# A nanobody on the helix and C-terminal tail of a Clostridium conserved domain protein

The surface covered here lies near the end of a small Clostridium protein annotated only as a conserved domain protein. It combines one exposed side of a helix, the short tail that follows it, and a loop from near the start of the chain. Greasy side chains dominate the tail, while the helix mixes greasy residues with acidic ones. The binder is a nanobody, a single antibody domain that reaches its target mainly through three loops, CDR1, CDR2 and CDR3.

All the structures below, and every verdict of better or worse binding, come from computation and not from the bench. Whether any of these designs binds in reality is unknown.

Target sequence: MKSVIKILNMNSQKDSKKIQNILIHSTGVIASQTSLIKKEVTVVYDDLSIKIEKIIELIEDLGYLVI

Starting nanobody: QVQLVESGGGLVQAGDSLRLSCAASGRTFSKYGMGWFRQALGKEREFVAVISSSGGVTYYTDSVKGRFTISRDNAKNTVYLQMNSLKPEDTAVYYCARLNPLLSGEGLSEEKFDYWGQGTQVTVSS

Residues are numbered sequentially along each chain, not by an antibody scheme.

In the starting model, two nanobody loops do most of the work. From CDR2, V50, S52 and V57 rest against the target's L65, with V57 also meeting Y64. S53 forms a hydrogen bond with the target's E60, and Y59 covers L8. From CDR3, L99 and L108 both sit on I67, the last residue of the target, and P101 touches V66 and I67. L102 reaches the helix, where it lies against I52, E53 and I56.

Each variant below was compared with the parent sequence, meaning the best design up to that point.

## S52V

S52 is a small polar residue in CDR2, in contact with the target's L65. The mutation to valine replaced its hydroxyl with a greasy branched side chain.

The variant ranked lower than the parent sequence, which stayed the starting design. V52 had no reliably modelled position against the target. Valine would ordinarily be expected to suit a leucine neighbor, so the contacts do not explain this result.

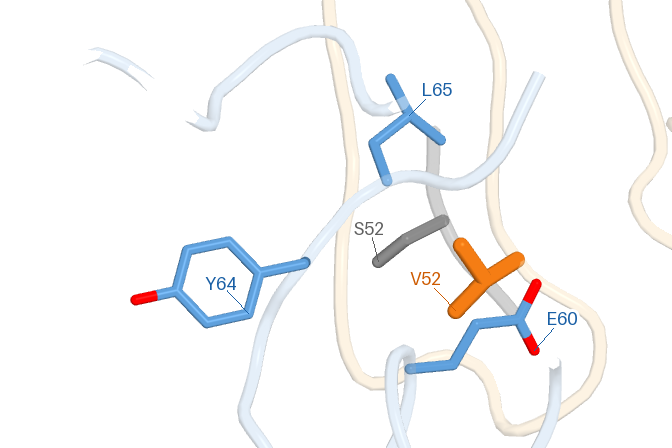
Close-up of S52V, with the old side chain in gray, the new one in orange and target residues E60, Y64 and L65 in blue. Dashes in these pictures mark polar contacts in a single prediction; the text counts only contacts that most of the models share.

## L108I

L108, late in CDR3, sat against the target's terminal I67. Isoleucine has the same number of carbons as leucine and is just as greasy, but it branches closer to the backbone.

Predicted affinity decreased, and the parent sequence was unchanged. The model gave I108 no dependable placement. Since greasiness was preserved, the side chain's shape may be what mattered.

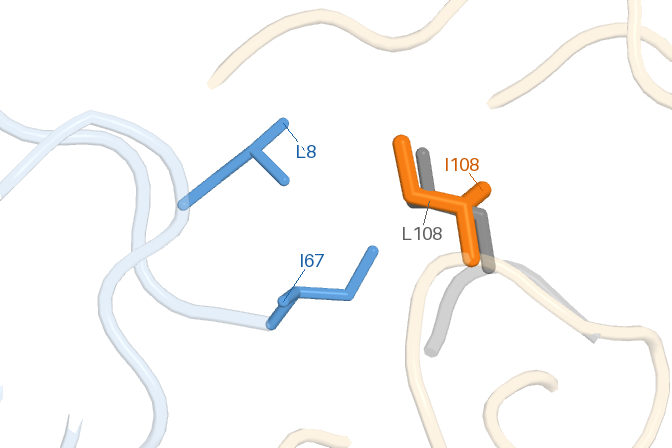
Close-up of L108I, with target residues L8 and I67.

## L108D

The same leucine, still resting on I67 in the parent sequence, was next exchanged for aspartate, which is shorter and negatively charged.

This variant ranked far lower and was not carried forward. No trustworthy contact was modelled for D108. A likely reason is that a charged group gains little beside a greasy isoleucine, and the leucine's own greasy contact is given up.

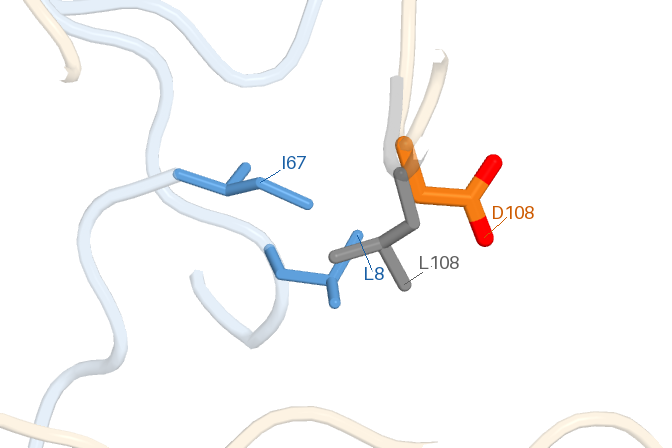
Close-up of L108D, with target residues L8 and I67.

## V50T + L102I

Two loops changed at once. V50 in CDR2 touched L65, and L102 in CDR3 covered I52, E53 and I56 on the target's helix. Threonine is about the size of valine but carries a hydroxyl; isoleucine keeps leucine's greasy character in another shape.

Predicted affinity decreased sharply, so the starting design remained the parent sequence. Neither T50 nor I102 was placed with confidence. Introducing a polar group opposite L65 may have hurt, but this pair alone cannot say which mutation was responsible.

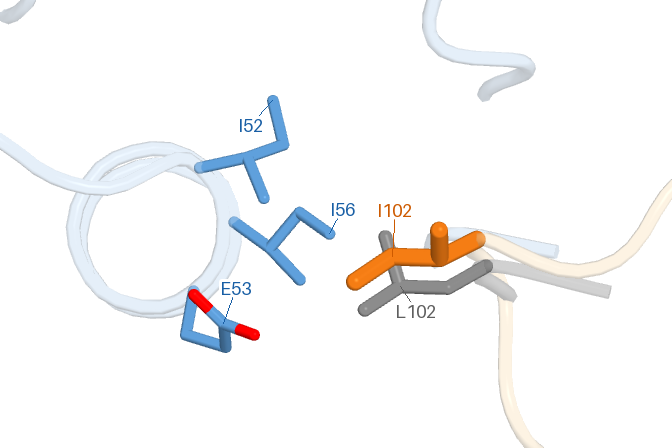
Close-up of L102I from this variant, with target residues I52, E53 and I56.

## L99S

L99 opens the CDR3 contact surface and lay on the target's I67. Serine is much smaller and ends in a hydroxyl.

The variant fell far below the parent sequence in the ranking and was dropped. S99 had no settled contact in the model. The probable cost is lost greasy surface, since serine is too short and too polar to replace what leucine offered I67.

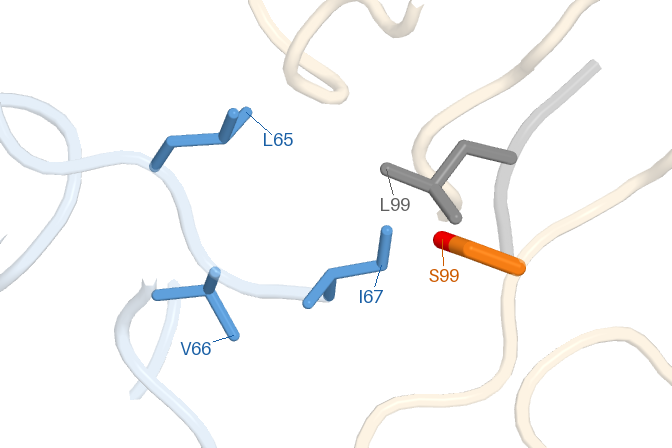
Close-up of L99S, with target residues L65, V66 and I67.

## L99D + P101V

Here L99, in contact with I67, became aspartate, while its near neighbor P101, which touched V66 and I67, became valine. The first mutation brought in a charge; the second kept a greasy side chain but removed proline's rigid ring.

A large drop in predicted affinity followed, leaving the parent sequence as it was. The model was unsure where both new residues belonged. A negative charge facing the greasy tail is a plausible cause, though the contribution of P101V cannot be separated from it.

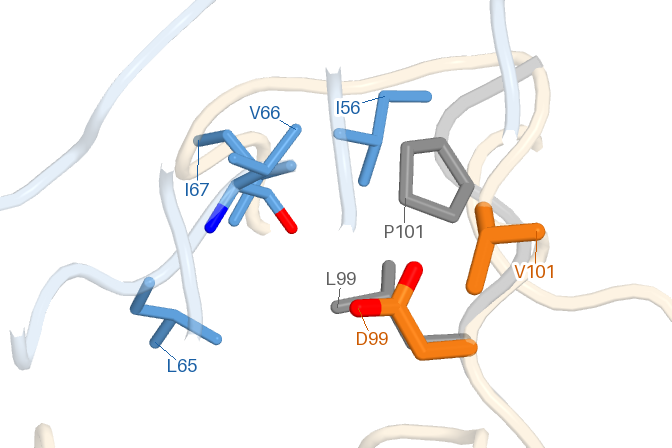
Close-up of P101V and L99D, with the variant laid onto the earlier design's pose and target residues I56, L65, V66 and I67 shown.

## S53K

S53 sits in CDR2 near the end of the target's helix, where it made a hydrogen bond to E60. Lysine is far longer and carries a positive charge.

This variant ranked higher, and S53K was carried forward into a new parent sequence. K53 was modelled against E60, forming salt bridges with both E60 and D61. The gain probably reflects opposite charges meeting: two acidic target residues now face a positive side chain in place of a neutral one.

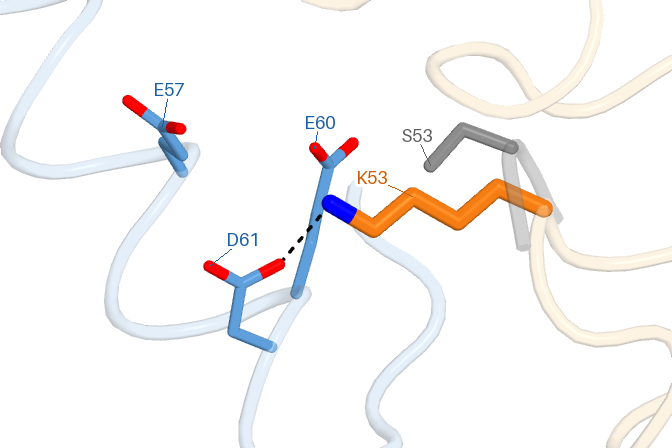
Close-up of S53K, with target residues E57, E60 and D61.

## L102F

In the S53K parent sequence, L102 still covered I52, E53 and I56 on the helix. Phenylalanine is also greasy, but it is larger and has a flat aromatic ring.

Predicted affinity decreased, and S53K alone was kept. Yet F102 touched the same three target residues, and V50 even gained a contact with L65. The listed contacts therefore do not account for the lower rank; the bulkier ring may simply fit less comfortably.

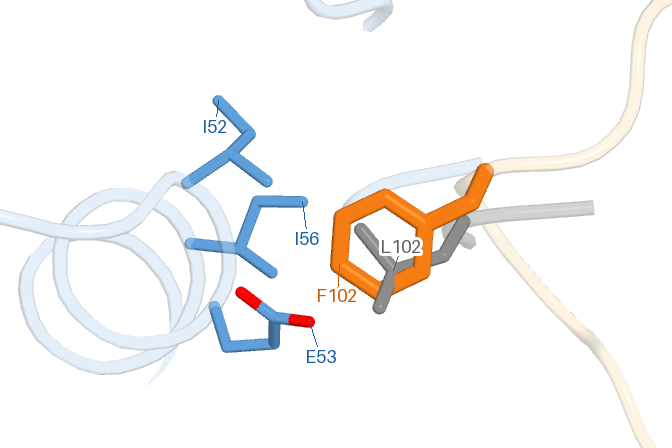
Close-up of L102F, with target residues I52, E53 and I56.

## L102Y + K112Y

This pair placed two tyrosines in CDR3. L102 held its place over I52, E53 and I56, whereas K112, further along the loop, made only slight contact with I67. Tyrosine adds an aromatic ring with a polar hydroxyl at its tip.

The variant ranked far lower than the parent sequence and was set aside. Neither tyrosine had a dependable position. Bulk or added polarity at 102 might be to blame, but with both sites altered the cause remains open.

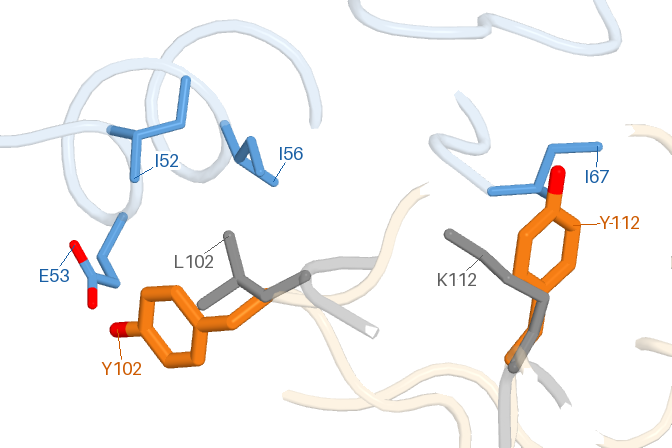
Close-up of L102Y and K112Y, with the variant laid onto the earlier design's pose and target residues I52, E53, I56 and I67 shown.

## L99E

L99 was now modelled in light contact with L65, V66 and I67, all greasy residues of the target's tail. Glutamate is comparable to leucine in length but negatively charged.

Predicted affinity decreased by a wide margin, and the parent sequence still differed from the start only by S53K. E99 found no convincing position. Its charge is the likely problem, because none of those three target side chains offers a positive partner.

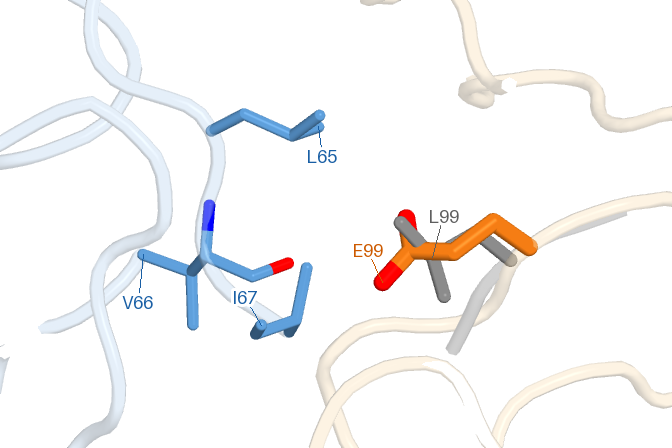
Close-up of L99E, with target residues L65, V66 and I67.

## G33S

G33 belongs to CDR1 and had no steady contact with the target. The mutation to serine added a small polar side chain where glycine has none.

The variant ranked higher, so G33S joined S53K in the parent sequence. S33 made just a faint contact with the target's L65. The extra side chain may contribute a little surface there, but so slight a touch hardly explains the improvement.

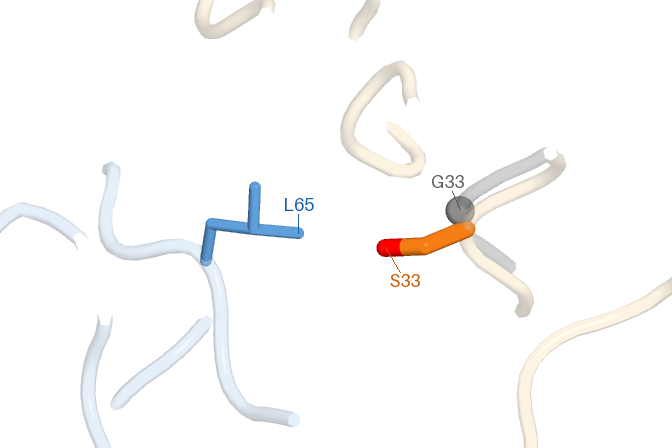
Close-up of G33S, with target residue L65.

## L99Y + P101Y

Both CDR3 residues facing the target's tail became tyrosine. L99 had been resting on I67, and P101 had been touching I56, V66 and I67. Each change introduced a large aromatic ring bearing a hydroxyl.

A much lower rank resulted, and the parent sequence kept S53K and G33S only. The model could not place either ring reliably. Two large side chains may have been too much for this part of the interface, though the pair does not show whether one would have been tolerated.

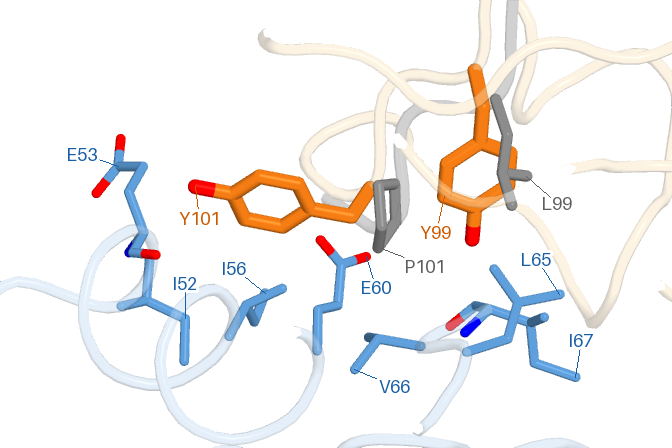
Close-up of P101Y and L99Y, with target residues I52, E53, I56, E60, L65, V66 and I67.

## L99F + L108G

Two residues that shared the target's I67 were altered together. L99 became phenylalanine, which is greasy but bulkier, and L108 became glycine, which has no side chain beyond a hydrogen.

Predicted affinity decreased strongly, and neither mutation was retained. No firm contact was modelled for F99 or G108. Glycine cannot supply the greasy surface that leucine gave I67, but the added ring at 99 could also have contributed.

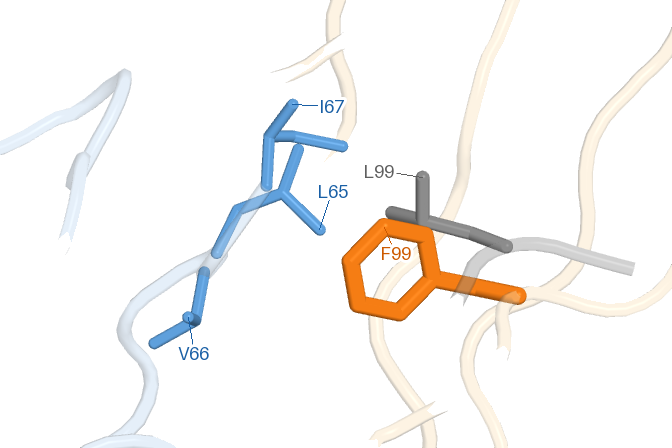
Close-up of L99F from this variant, with target residues L65, V66 and I67.

## L99F

The phenylalanine was then examined by itself, with L108 left intact. As before, the L99 it replaced lay on I67.

Even alone, the mutation ranked far lower, and the parent sequence did not change. F99 did reach I67, but the neighboring P101 lost its own contact with that residue. The larger ring may have claimed space that P101 had used. This also shows that L99F was enough for a large loss without L108G, whose separate effect remains unknown.

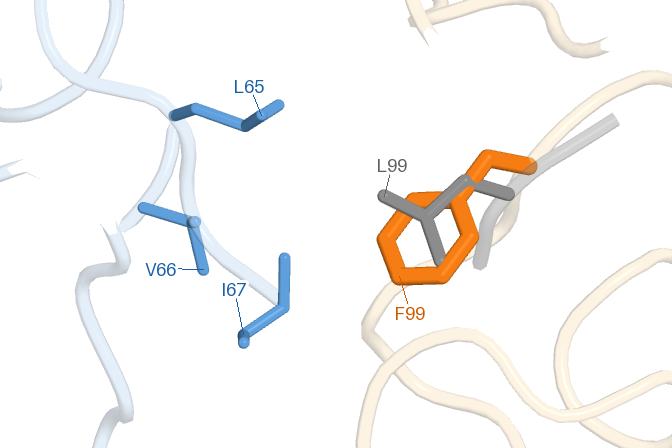
Close-up of L99F as a single mutation, with target residues L65, V66 and I67.

## L102I

This mutation had appeared earlier beside V50T; now it stood alone in the parent sequence carrying S53K and G33S. L102 was in contact with I52, E53 and I56.

The rank was essentially level with the parent sequence, and leucine was retained. I102 kept only the contact with E53, so the thinner set of contacts did not translate into a predicted loss. Both side chains are greasy and similar in size, which may be why the swap was tolerated. The result also casts suspicion on V50T in the earlier pair, although that pair was built on a different parent sequence.

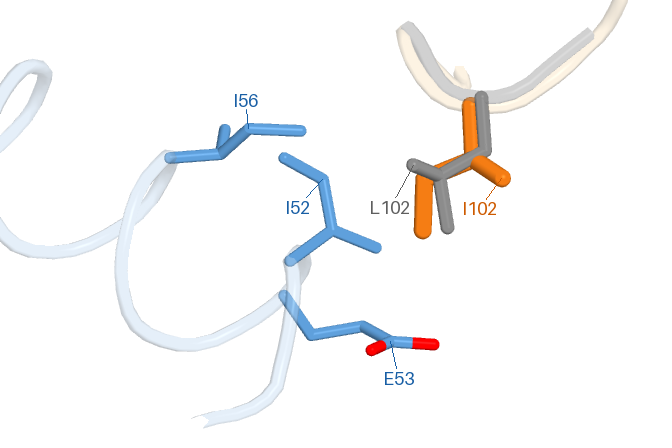
Close-up of L102I as a single mutation, with target residues I52, E53 and I56.

## P101Y

P101 touched I56 on the target's helix and V66 and I67 on its tail. Here tyrosine replaced it with L99 left in place.

The variant ranked far lower and was discarded. Y101 still met I56 and V66 but not I67, and L102 lost all three of its helix contacts: I52, E53 and I56. The large ring probably crowded out its neighbor, costing more than it brought.

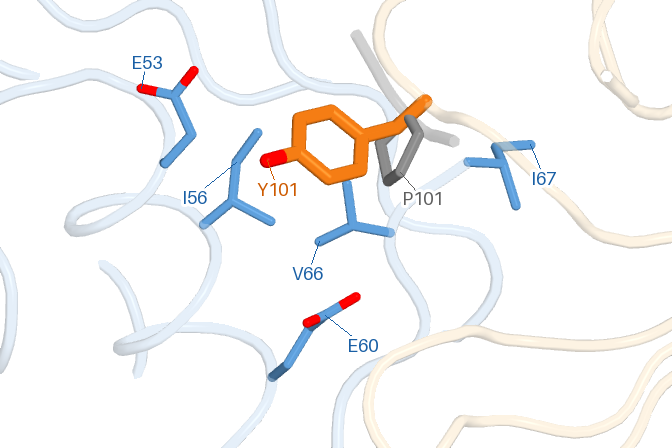
Close-up of P101Y, with target residues E53, I56, E60, V66 and I67.

## S52D + Y59S

Both mutations lie in CDR2. S52 made slight contact with the target's L65, and Y59 covered L8. Aspartate introduced a negative charge at the first position; serine replaced a large aromatic side chain with a small polar one at the second.

Predicted affinity increased, and both mutations were carried forward. D52 was modelled firmly against L65, and V50 also gained contact with L65, while S59 only brushed L8. A fuller set of contacts around L65 may have outweighed what was lost at L8, but the two mutations were never separated, and a charge beside leucine is not an obvious gain.

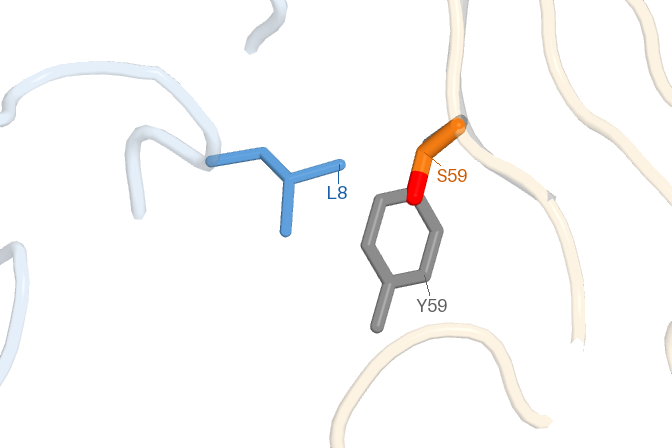
Close-up of Y59S, with target residue L8.

## The final design

The last parent sequence was the best overall. It carries G33S, S52D, S53K and Y59S, and it ranked far higher than the starting design.

Final nanobody: QVQLVESGGGLVQAGDSLRLSCAASGRTFSKYSMGWFRQALGKEREFVAVIDKSGGVTSYTDSVKGRFTISRDNAKNTVYLQMNSLKPEDTAVYYCARLNPLLSGEGLSEEKFDYWGQGTQVTVSS

Its computed interface is a confident one. V50, D52 and V57 gather around the target's L65, with V57 also touching N9. K53 pairs with E60 and D61. In CDR3, L99 and L108 hold I67, P101 spans I56, V66 and I67, and L102 covers I52, E53 and I56.

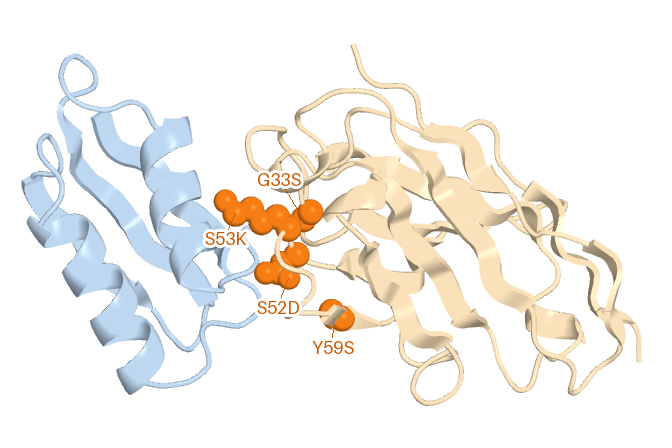
The whole final complex, with the target in pale blue, the binder in pale orange and the side chains that differ from the start shown as orange spheres.

## What this target wants from a binder

The predictions favor a greasy CDR3 against the target's tail. Position 99 is the most exacting: leucine was preferred, and serine, glutamate and phenylalanine each caused a large predicted loss on their own. Greasiness is therefore not enough; size matters too. Position 108 also favors leucine, since isoleucine ranked lower and aspartate far lower.

At 101, proline is the safer choice. Tyrosine alone was strongly disfavored, while valine was seen only beside L99D and remains unjudged. Position 102 needs a greasy side chain of moderate size: leucine and isoleucine ranked about equally, and phenylalanine ranked lower. Tyrosine there came only with K112Y, so its own effect is uncertain.

CDR2 has a different task. At 53, a positive side chain suits the acidic pair E60 and D61, and lysine was the clearest gain that the contacts can explain. Around L65, valine at 50 is worth keeping, although the evidence against threonine is indirect. Aspartate at 52 together with serine at 59 was favored, with credit unassigned between them; valine at 52 was not. In CDR1, serine at 33 was favored over glycine for reasons the contacts leave largely open.

What the predictions advise against is negative charge facing the greasy tail from CDR3, and large aromatic rings at 99 or 101, where they appear to displace contacts made by neighboring residues.